Client: The target is a DUF177 domain-containing protein from Eubacterium, or possibly one domain of it: MLIDLSTLISDNSKTCTVDTEIEAKTFDINGFKYPYEDGKVNILFKCEDGKLKIIGQIKATIIMLCDRCLSDVKKQFDIAYNNEIDMNETGLQTGADEEYPFIEDKQFCTEQFVYNEILTRLPMKVLCKEDCKGLCPKCGKNLNDGSCNCERAEIDPRMSKFQDVFNQFKEV

The starting design is a 71-residue minibinder: QSFIEMFSEFLRENGMEKIEEFLRKALEKYGHQYMYPYLKFMILNETSPEIKEALLRLLELFVEYVKRKNQ

Structure prediction before any mutation:
Amino acid sequence: MLIDLSTLISDNSKTCTVDTEIEAKTFDINGFKYPYEDGKVNILFKCEDGKLKIIGQIKATIIMLCDRCLSDVKKQFDIAYNNEIDMNETGLQTGADEEYPFIEDKQFCTEQFVYNEILTRLPMKVLCKEDCKGLCPKCGKNLNDGSCNCERAEIDPRMSKFQDVFNQFKEV
Amino acid sequence: QSFIEMFSEFLRENGMEKIEEFLRKALEKYGHQYMYPYLKFMILNETSPEIKEALLRLLELFVEYVKRKNQ
């Protein structure tokens, strides 16, 4: 959703509020697509003395994958944003500023705002739980949900073994 | 021609059925638990958009395969 800040900035004593749902279906990073389960953003804009004050709250849930068992992991974000931007010391009066990718030509992009704030808070490692048991190497059963009768198998995780399997599959 | 280039070509040129057959055979040898970290590593380090897209397609198929086995 684009929010026009032109009148707020020109009148220099008004406020604007936004309360909306996140319209994007996925959070996309490096080609990975993580569905939003839900998401809401509310923002108060206030312009005073050439300074744009932005007070916002982002509440969102993104579905990620457990790094060990591939089960869905709900990552909840409850982000408070509070910033004051000097419109005269940035490029935002006439265009854009790299520090504020969510504002261009006095238009505030809620999707870009949410993306920027979530991006800085992404976990480096995603687990469904700290002691996730992962998948059975042989059959792929999620060992957090029970056991399997698979015999212990010799598994070689080296990349050369994956390549060997592919090369054998391609022969003919 | 590198392994990753040949593999990317395989993923582009073949249908779902053949790719799933390969996946089943690979998992018997490589192990289900290492496939996801391996694919993530390859995707994050791949600079070719075309090859990256092929790897992402394989990742999606692998995730669907695992989820079907554990539903």

What does the site look like?

Consultant: The target offers a hydrophobic helical face with Met159, Phe162, Val165, Phe166 and Phe169. Its strands supply Phe32, Leu65, Leu70 and Asp72, while its loops contribute Asp67 and a stretch from Leu135 to Asn142. The binder's first two helices meet the helical face, and its third and fourth cover the strands. All structures and outcomes here come from a prediction model, and real binding may differ.

Client: What happens with Tyr36→Met and Lys40→Arg, both in the binder's third helix?

Consultant: The pair is strongly disfavored by the calculation. In the starting design, Tyr36 rests against target Leu65, Asp67 and Leu70, while Lys40 touches target Phe32 and forms a salt bridge with Asp67. The variant cannot be placed reliably on the target. Arginine keeps the charge, so the lost ring is a plausible cause, but the two mutations cannot be separated.

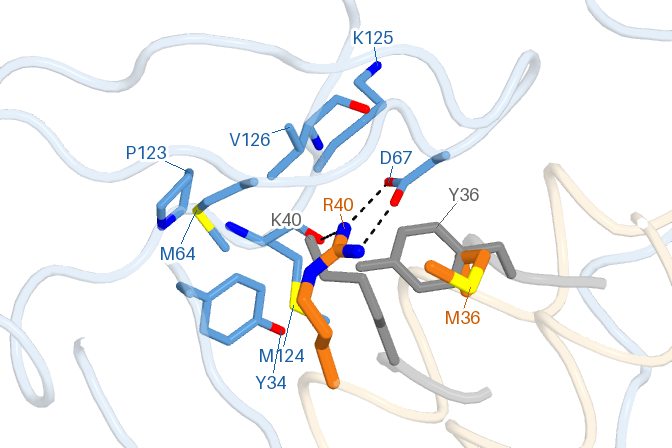
Tyr36→Met and Lys40→Arg near target Tyr34, Met64 and Asp67, with old side chains gray, new ones orange and target residues blue. The close-ups each come from a single predicted structure, whose polar contacts are dashed; a bond that most other predictions lack is treated as absent in the text.

Client: And Phe3→His in the first helix, with Gln33→Phe in the loop after the second?

Consultant: Together they are predicted to be neutral. His3 gives up target Phe162, Gln163 and Phe166 for a backbone hydrogen bond to Met159. Phe33 keeps the glutamine's contact with target Pro137 and spreads onto Lys138, Cys139 and Gly140. Elsewhere, binder Glu9 gains a salt bridge to target Lys170, but binder His32 loses its backbone-to-backbone hydrogen bond with Pro137. Gains and losses may cancel.

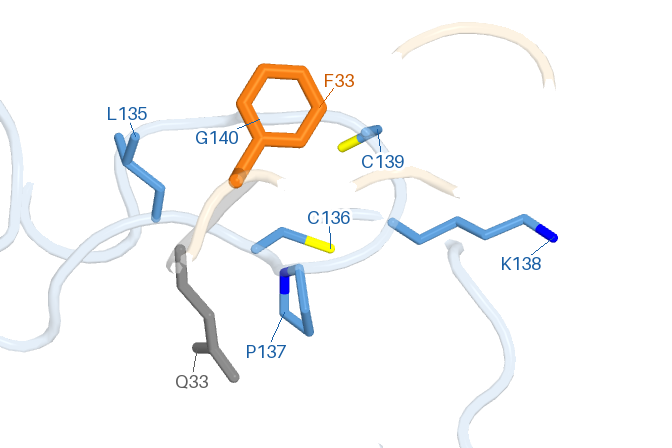
Gln33→Phe beside the target loop from Leu135 to Gly140.

Client: What about Leu56→Arg in the fourth helix?

Consultant: The prediction is essentially unchanged. Leu56 lies against target Gly31 and Phe32. Arginine leaves Phe32, hydrogen-bonds to the Gly31 backbone and reaches Lys33, so a polar contact seems able to replace a hydrophobic one here. The starting design remains the best design so far.

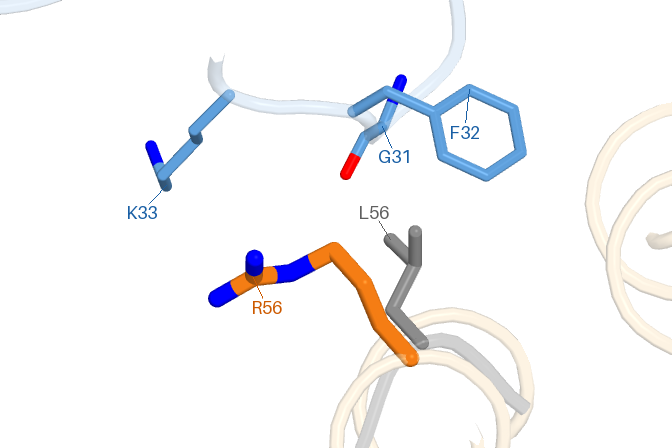
Leu56→Arg with target Gly31, Phe32 and Lys33.

Client: How does Lys67→Phe fare, farther along that helix?

Consultant: It underperforms badly in silico. Lys67 forms a salt bridge with target Asp72, and with phenylalanine there the model finds no dependable binding arrangement. A neutral ring cannot pair with a carboxylate, so the lost charge is a likely reason, although the added bulk could also matter.

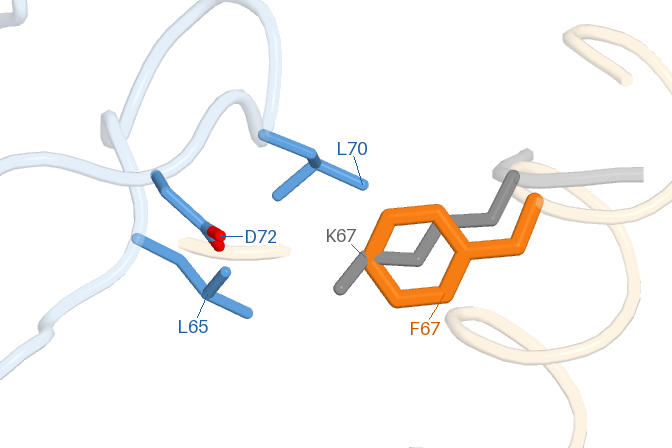
Lys67→Phe near target Leu65, Leu70 and Asp72.

Client: What does Glu21→Gln do in the second helix?

Consultant: It makes no real difference to the calculation. Both side chains touch target Phe169 and are similar in size, which suggests that this contact does not need the negative charge.

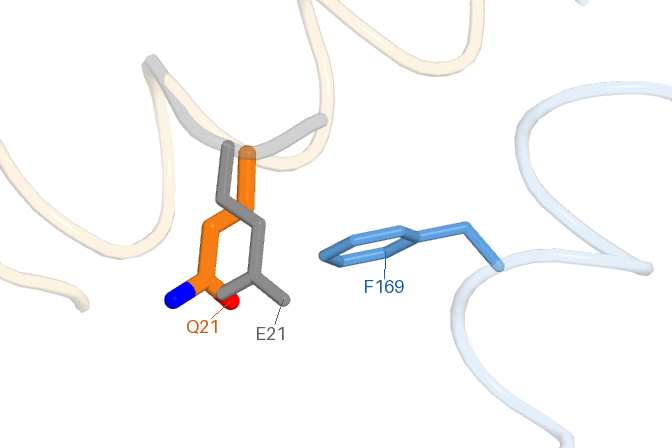
Glu21→Gln next to target Phe169.

Client: And Phe3→Gln on its own?

Consultant: That comes out level in the prediction. Glutamine keeps target Gln163 but lets go of Phe162 and Phe166. Binder Tyr30 picks up target Val165, while binder Lys18 loses Phe169. The ring at position 3 appears dispensable in this arrangement.

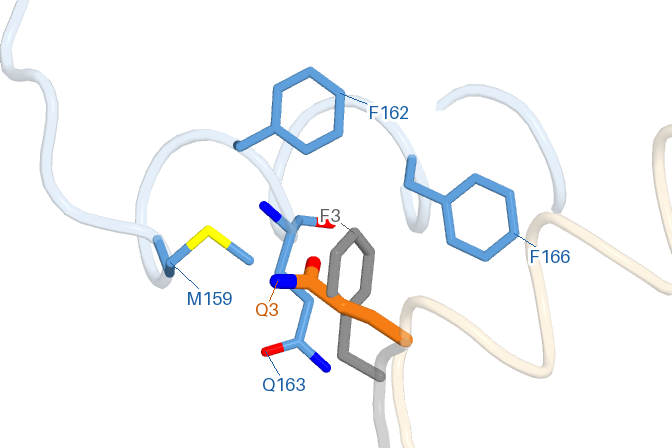
Phe3→Gln with target Met159, Phe162, Gln163 and Phe166.

Client: Suppose Phe3→Tyr comes with Phe22→Ile in the second helix?

Consultant: The combination is predicted to be neutral. Tyr3 stays on target Phe166 and hydrogen-bonds to Gln163. Phe22 touches target Phe162, Val165, Phe166 and Phe169, whereas the smaller isoleucine meets only Gln168. Binder Phe7 and Ile19 move onto Phe169, perhaps compensating. This face seems to accept several arrangements about equally, and the starting design stays in place.

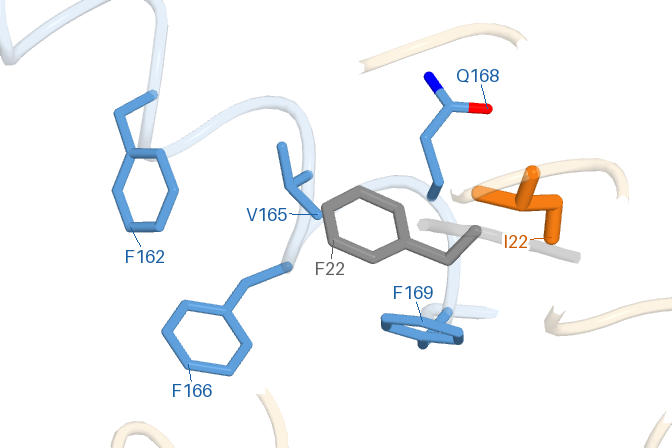
Phe22→Ile beside target Phe162, Val165, Phe166, Gln168 and Phe169.

Client: What about Pro37→Leu in the third helix?

Consultant: This mutation is favored by the calculation and gives the best design so far. Proline only grazes target Asp67, while leucine rests against both Asp67 and Phe166, linking two parts of the site. The binder shifts, and its Phe3 leaves target Phe162, Gln163 and Phe166. The longer hydrophobic side chain probably fills the space better, and removing a proline may also steady the helix.

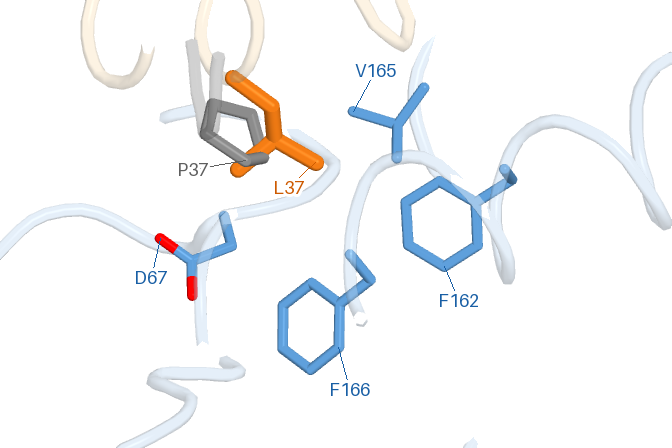
Pro37→Leu with target Asp67, Phe162, Val165 and Phe166, the old binder overlaid on the new pose.

Client: With Leu37 carried forward, how does Tyr36→Phe do?

Consultant: It comes out behind in the prediction. Without the hydroxyl, the ring keeps target Asp67 and Leu70 but loses Leu65. The binder moves again: its Leu37 loses Asp67, and its Phe3 returns to the helical face. Tyrosine shows no hydrogen bond here, so its advantage may lie in reach or in how it seats the helix.

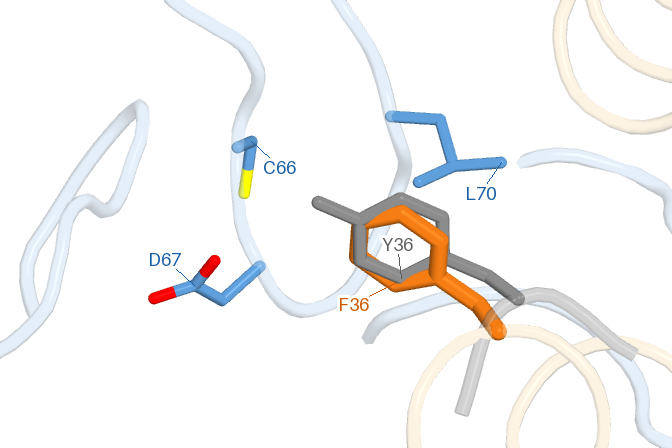
Tyr36→Phe with target Cys66, Asp67 and Leu70, the old binder overlaid on the new pose.

Client: And Phe41→Met, in the same helix?

Consultant: In silico it neither outperforms nor underperforms the best design so far. Phe41 merely brushes target Phe169, and methionine makes no lasting contact, so there is probably little to lose. Phenylalanine stays.

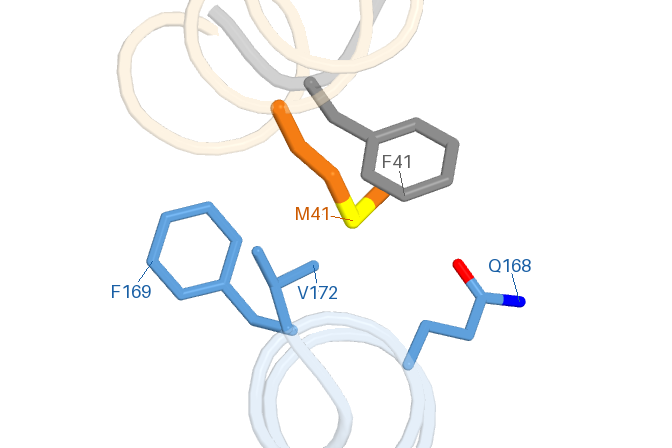
Phe41→Met near target Gln168, Phe169 and Val172.

Client: What comes of Leu23→Ala in the second helix?

Consultant: It is predicted to be beneficial, and it joins Leu37 in the best design so far. Neither leucine nor alanine has a persistent contact with the target. However, binder Tyr34 gains a hydrogen bond to target Gln163, binder Met35 meets target Met159, and binder Phe41 meets target Phe162. The effect looks indirect, with the smaller side chain perhaps letting the binder's helices settle differently.

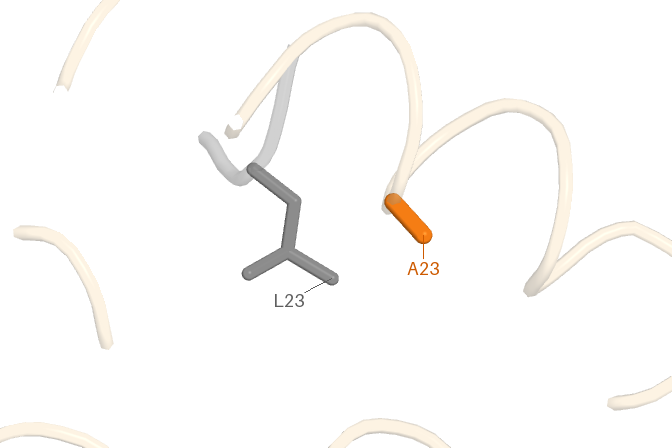
Leu23→Ala, the old binder overlaid on the new pose, with no target residue near enough to draw.

Client: How about Tyr36→Met with Val66→Met in the fourth helix?

Consultant: That variant falls far behind in the prediction. Tyr36 and Val66 both touch target Leu70, and Val66 also reaches target Leu135. With two flexible methionines, the model cannot settle on a position for the binder. Either mutation, or both, could be responsible.

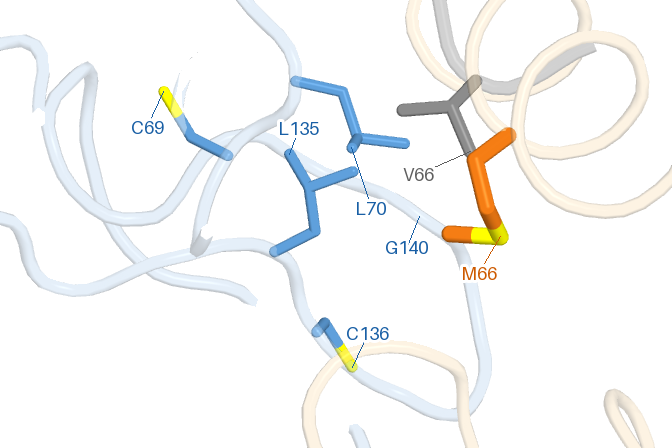
Val66→Met near target Cys69, Leu70, Leu135, Cys136 and Gly140.

Client: And leucines instead, Tyr36→Leu and Val66→Leu?

Consultant: These are predicted to be severely deleterious. Again no trustworthy complex emerges, so hydrophobic character alone seems insufficient around target Leu70. Every replacement of Tyr36 is in a variant that does worse, which points to its shape. Val66 changes only alongside it, leaving its own tolerance unknown.

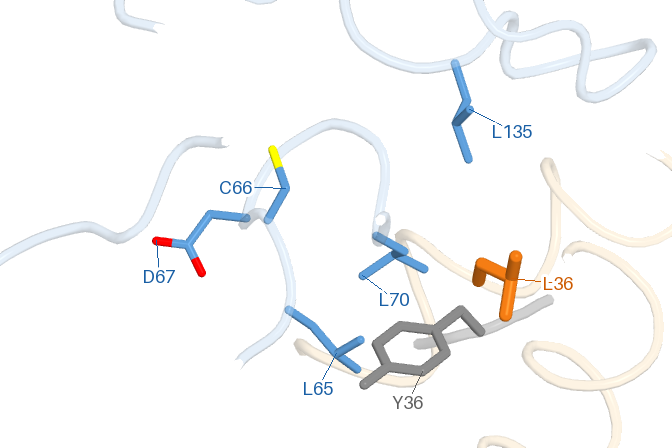
Tyr36→Leu near target Leu65, Cys66, Asp67, Leu70 and Leu135.

Client: What about Tyr34→Asn, in the loop before the third helix, with Leu56→Phe?

Consultant: The pair underperforms in silico. The shorter Asn34 loses the tyrosine's hydrogen bond and contact with target Gln163, and binder Met35 comes away from target Met159. Phe56 touches target Gly31 and Phe32, just as leucine does. The visible losses are in and beside the loop, but a cost from the bulkier Phe56 cannot be excluded.

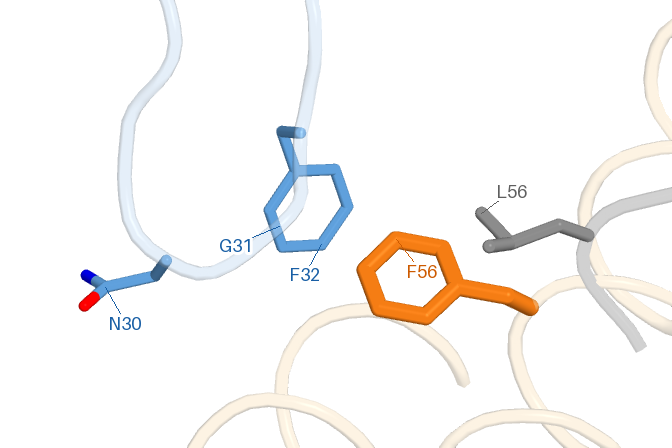
Leu56→Phe beside target Asn30, Gly31 and Phe32.

Client: And His32→Val in that loop, with Arg57→Lys in the fourth helix?

Consultant: This variant comes out ahead in the prediction, so both mutations enter the best design so far. Valine keeps the backbone-to-backbone hydrogen bond with target Pro137 and still touches Pro137 and Gly140. It drops the histidine's contacts with Leu135 and Cys139 and its other hydrogen bonds to the Pro137 and Lys138 backbone. Binder Phe3 now lies against target Cys139 and Gly140, possibly because valine leaves room. Position 57 has no regular target contact either way, but neither mutation can take sole credit.

The Gln163 and Met159 contacts of binder Tyr34 and Met35 disappear here too, so they seem not to be essential.

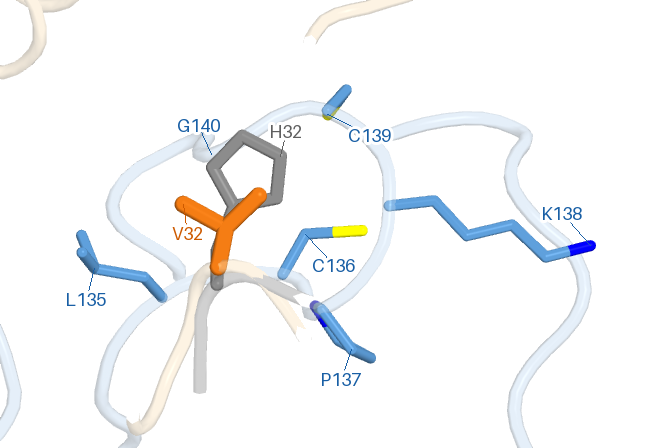
His32→Val against the target loop from Leu135 to Gly140.

Client: What happens with Glu28→Arg and Tyr30→Gln in the second helix?

Consultant: The calculation disfavors them heavily. Tyr30 rests on target Phe162, whereas glutamine only skims Lys138 and Glu154. The binder shifts and its Phe3 loses target Cys139 and Gly140, though binder Tyr38 gains Met159 and binder Lys69 gains Cys139. Losing the aromatic contact is a reasonable explanation. Position 28 stays clear of the target, but its charge reversal might also contribute.

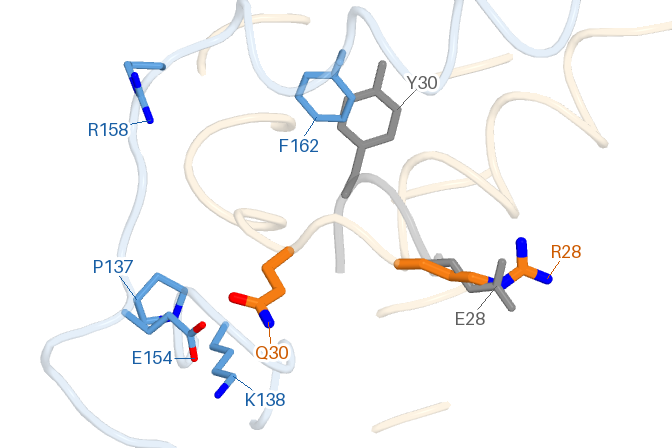
Tyr30→Gln and Glu28→Arg with target Pro137, Lys138, Glu154, Arg158 and Phe162.

Client: Which design is best overall?

Consultant: The one carrying Leu23→Ala, His32→Val, Pro37→Leu and Arg57→Lys: QSFIEMFSEFLRENGMEKIEEFARKALEKYGVQYMYLYLKFMILNETSPEIKEALLKLLELFVEYVKRKNQ

It comes out far ahead of the starting design in the prediction, and its interface is modelled with confidence.

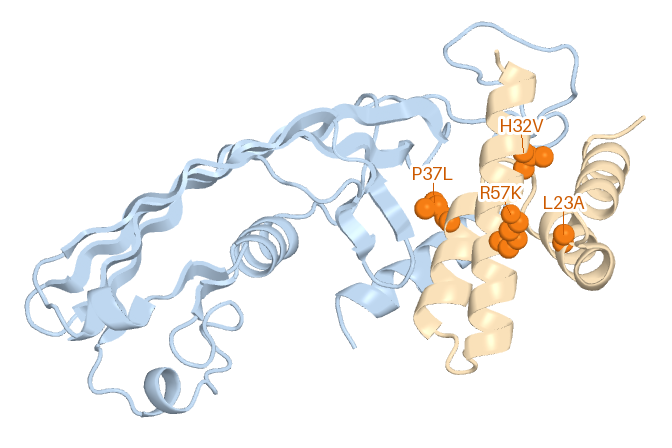
The final complex, target pale blue and binder pale orange, with side chains that differ from the start as orange spheres.

Client: So what does this target want from a binder?

Consultant: The predictions favor a tyrosine at binder position 36 against target Leu65, Asp67 and Leu70, and a leucine at 37 spanning target Asp67 and Phe166. They favor keeping Lys67 opposite target Asp72. The best design also retains Lys40 paired with target Asp67, and hydrophobic residues at 43, 44, 56 and 59 around target Phe32, and at 62, 63 and 66 over target Leu65 and Leu70.

With less certainty, since these positions change in pairs, they favor an aromatic residue at 30 against target Phe162, tyrosine at 34, and a compact valine at 32 whose backbone bonds to target Pro137. Away from the interface, alanine is preferred to leucine at 23. Positions 3, 21, 41 and 56 tolerate some change in the designs where they vary without a loss.

The changes to avoid are replacing Tyr36, even with phenylalanine, putting a neutral ring in place of Lys67, and exchanging Tyr30 for glutamine while reversing the charge at 28. Extra contacts alone do not ensure a better prediction.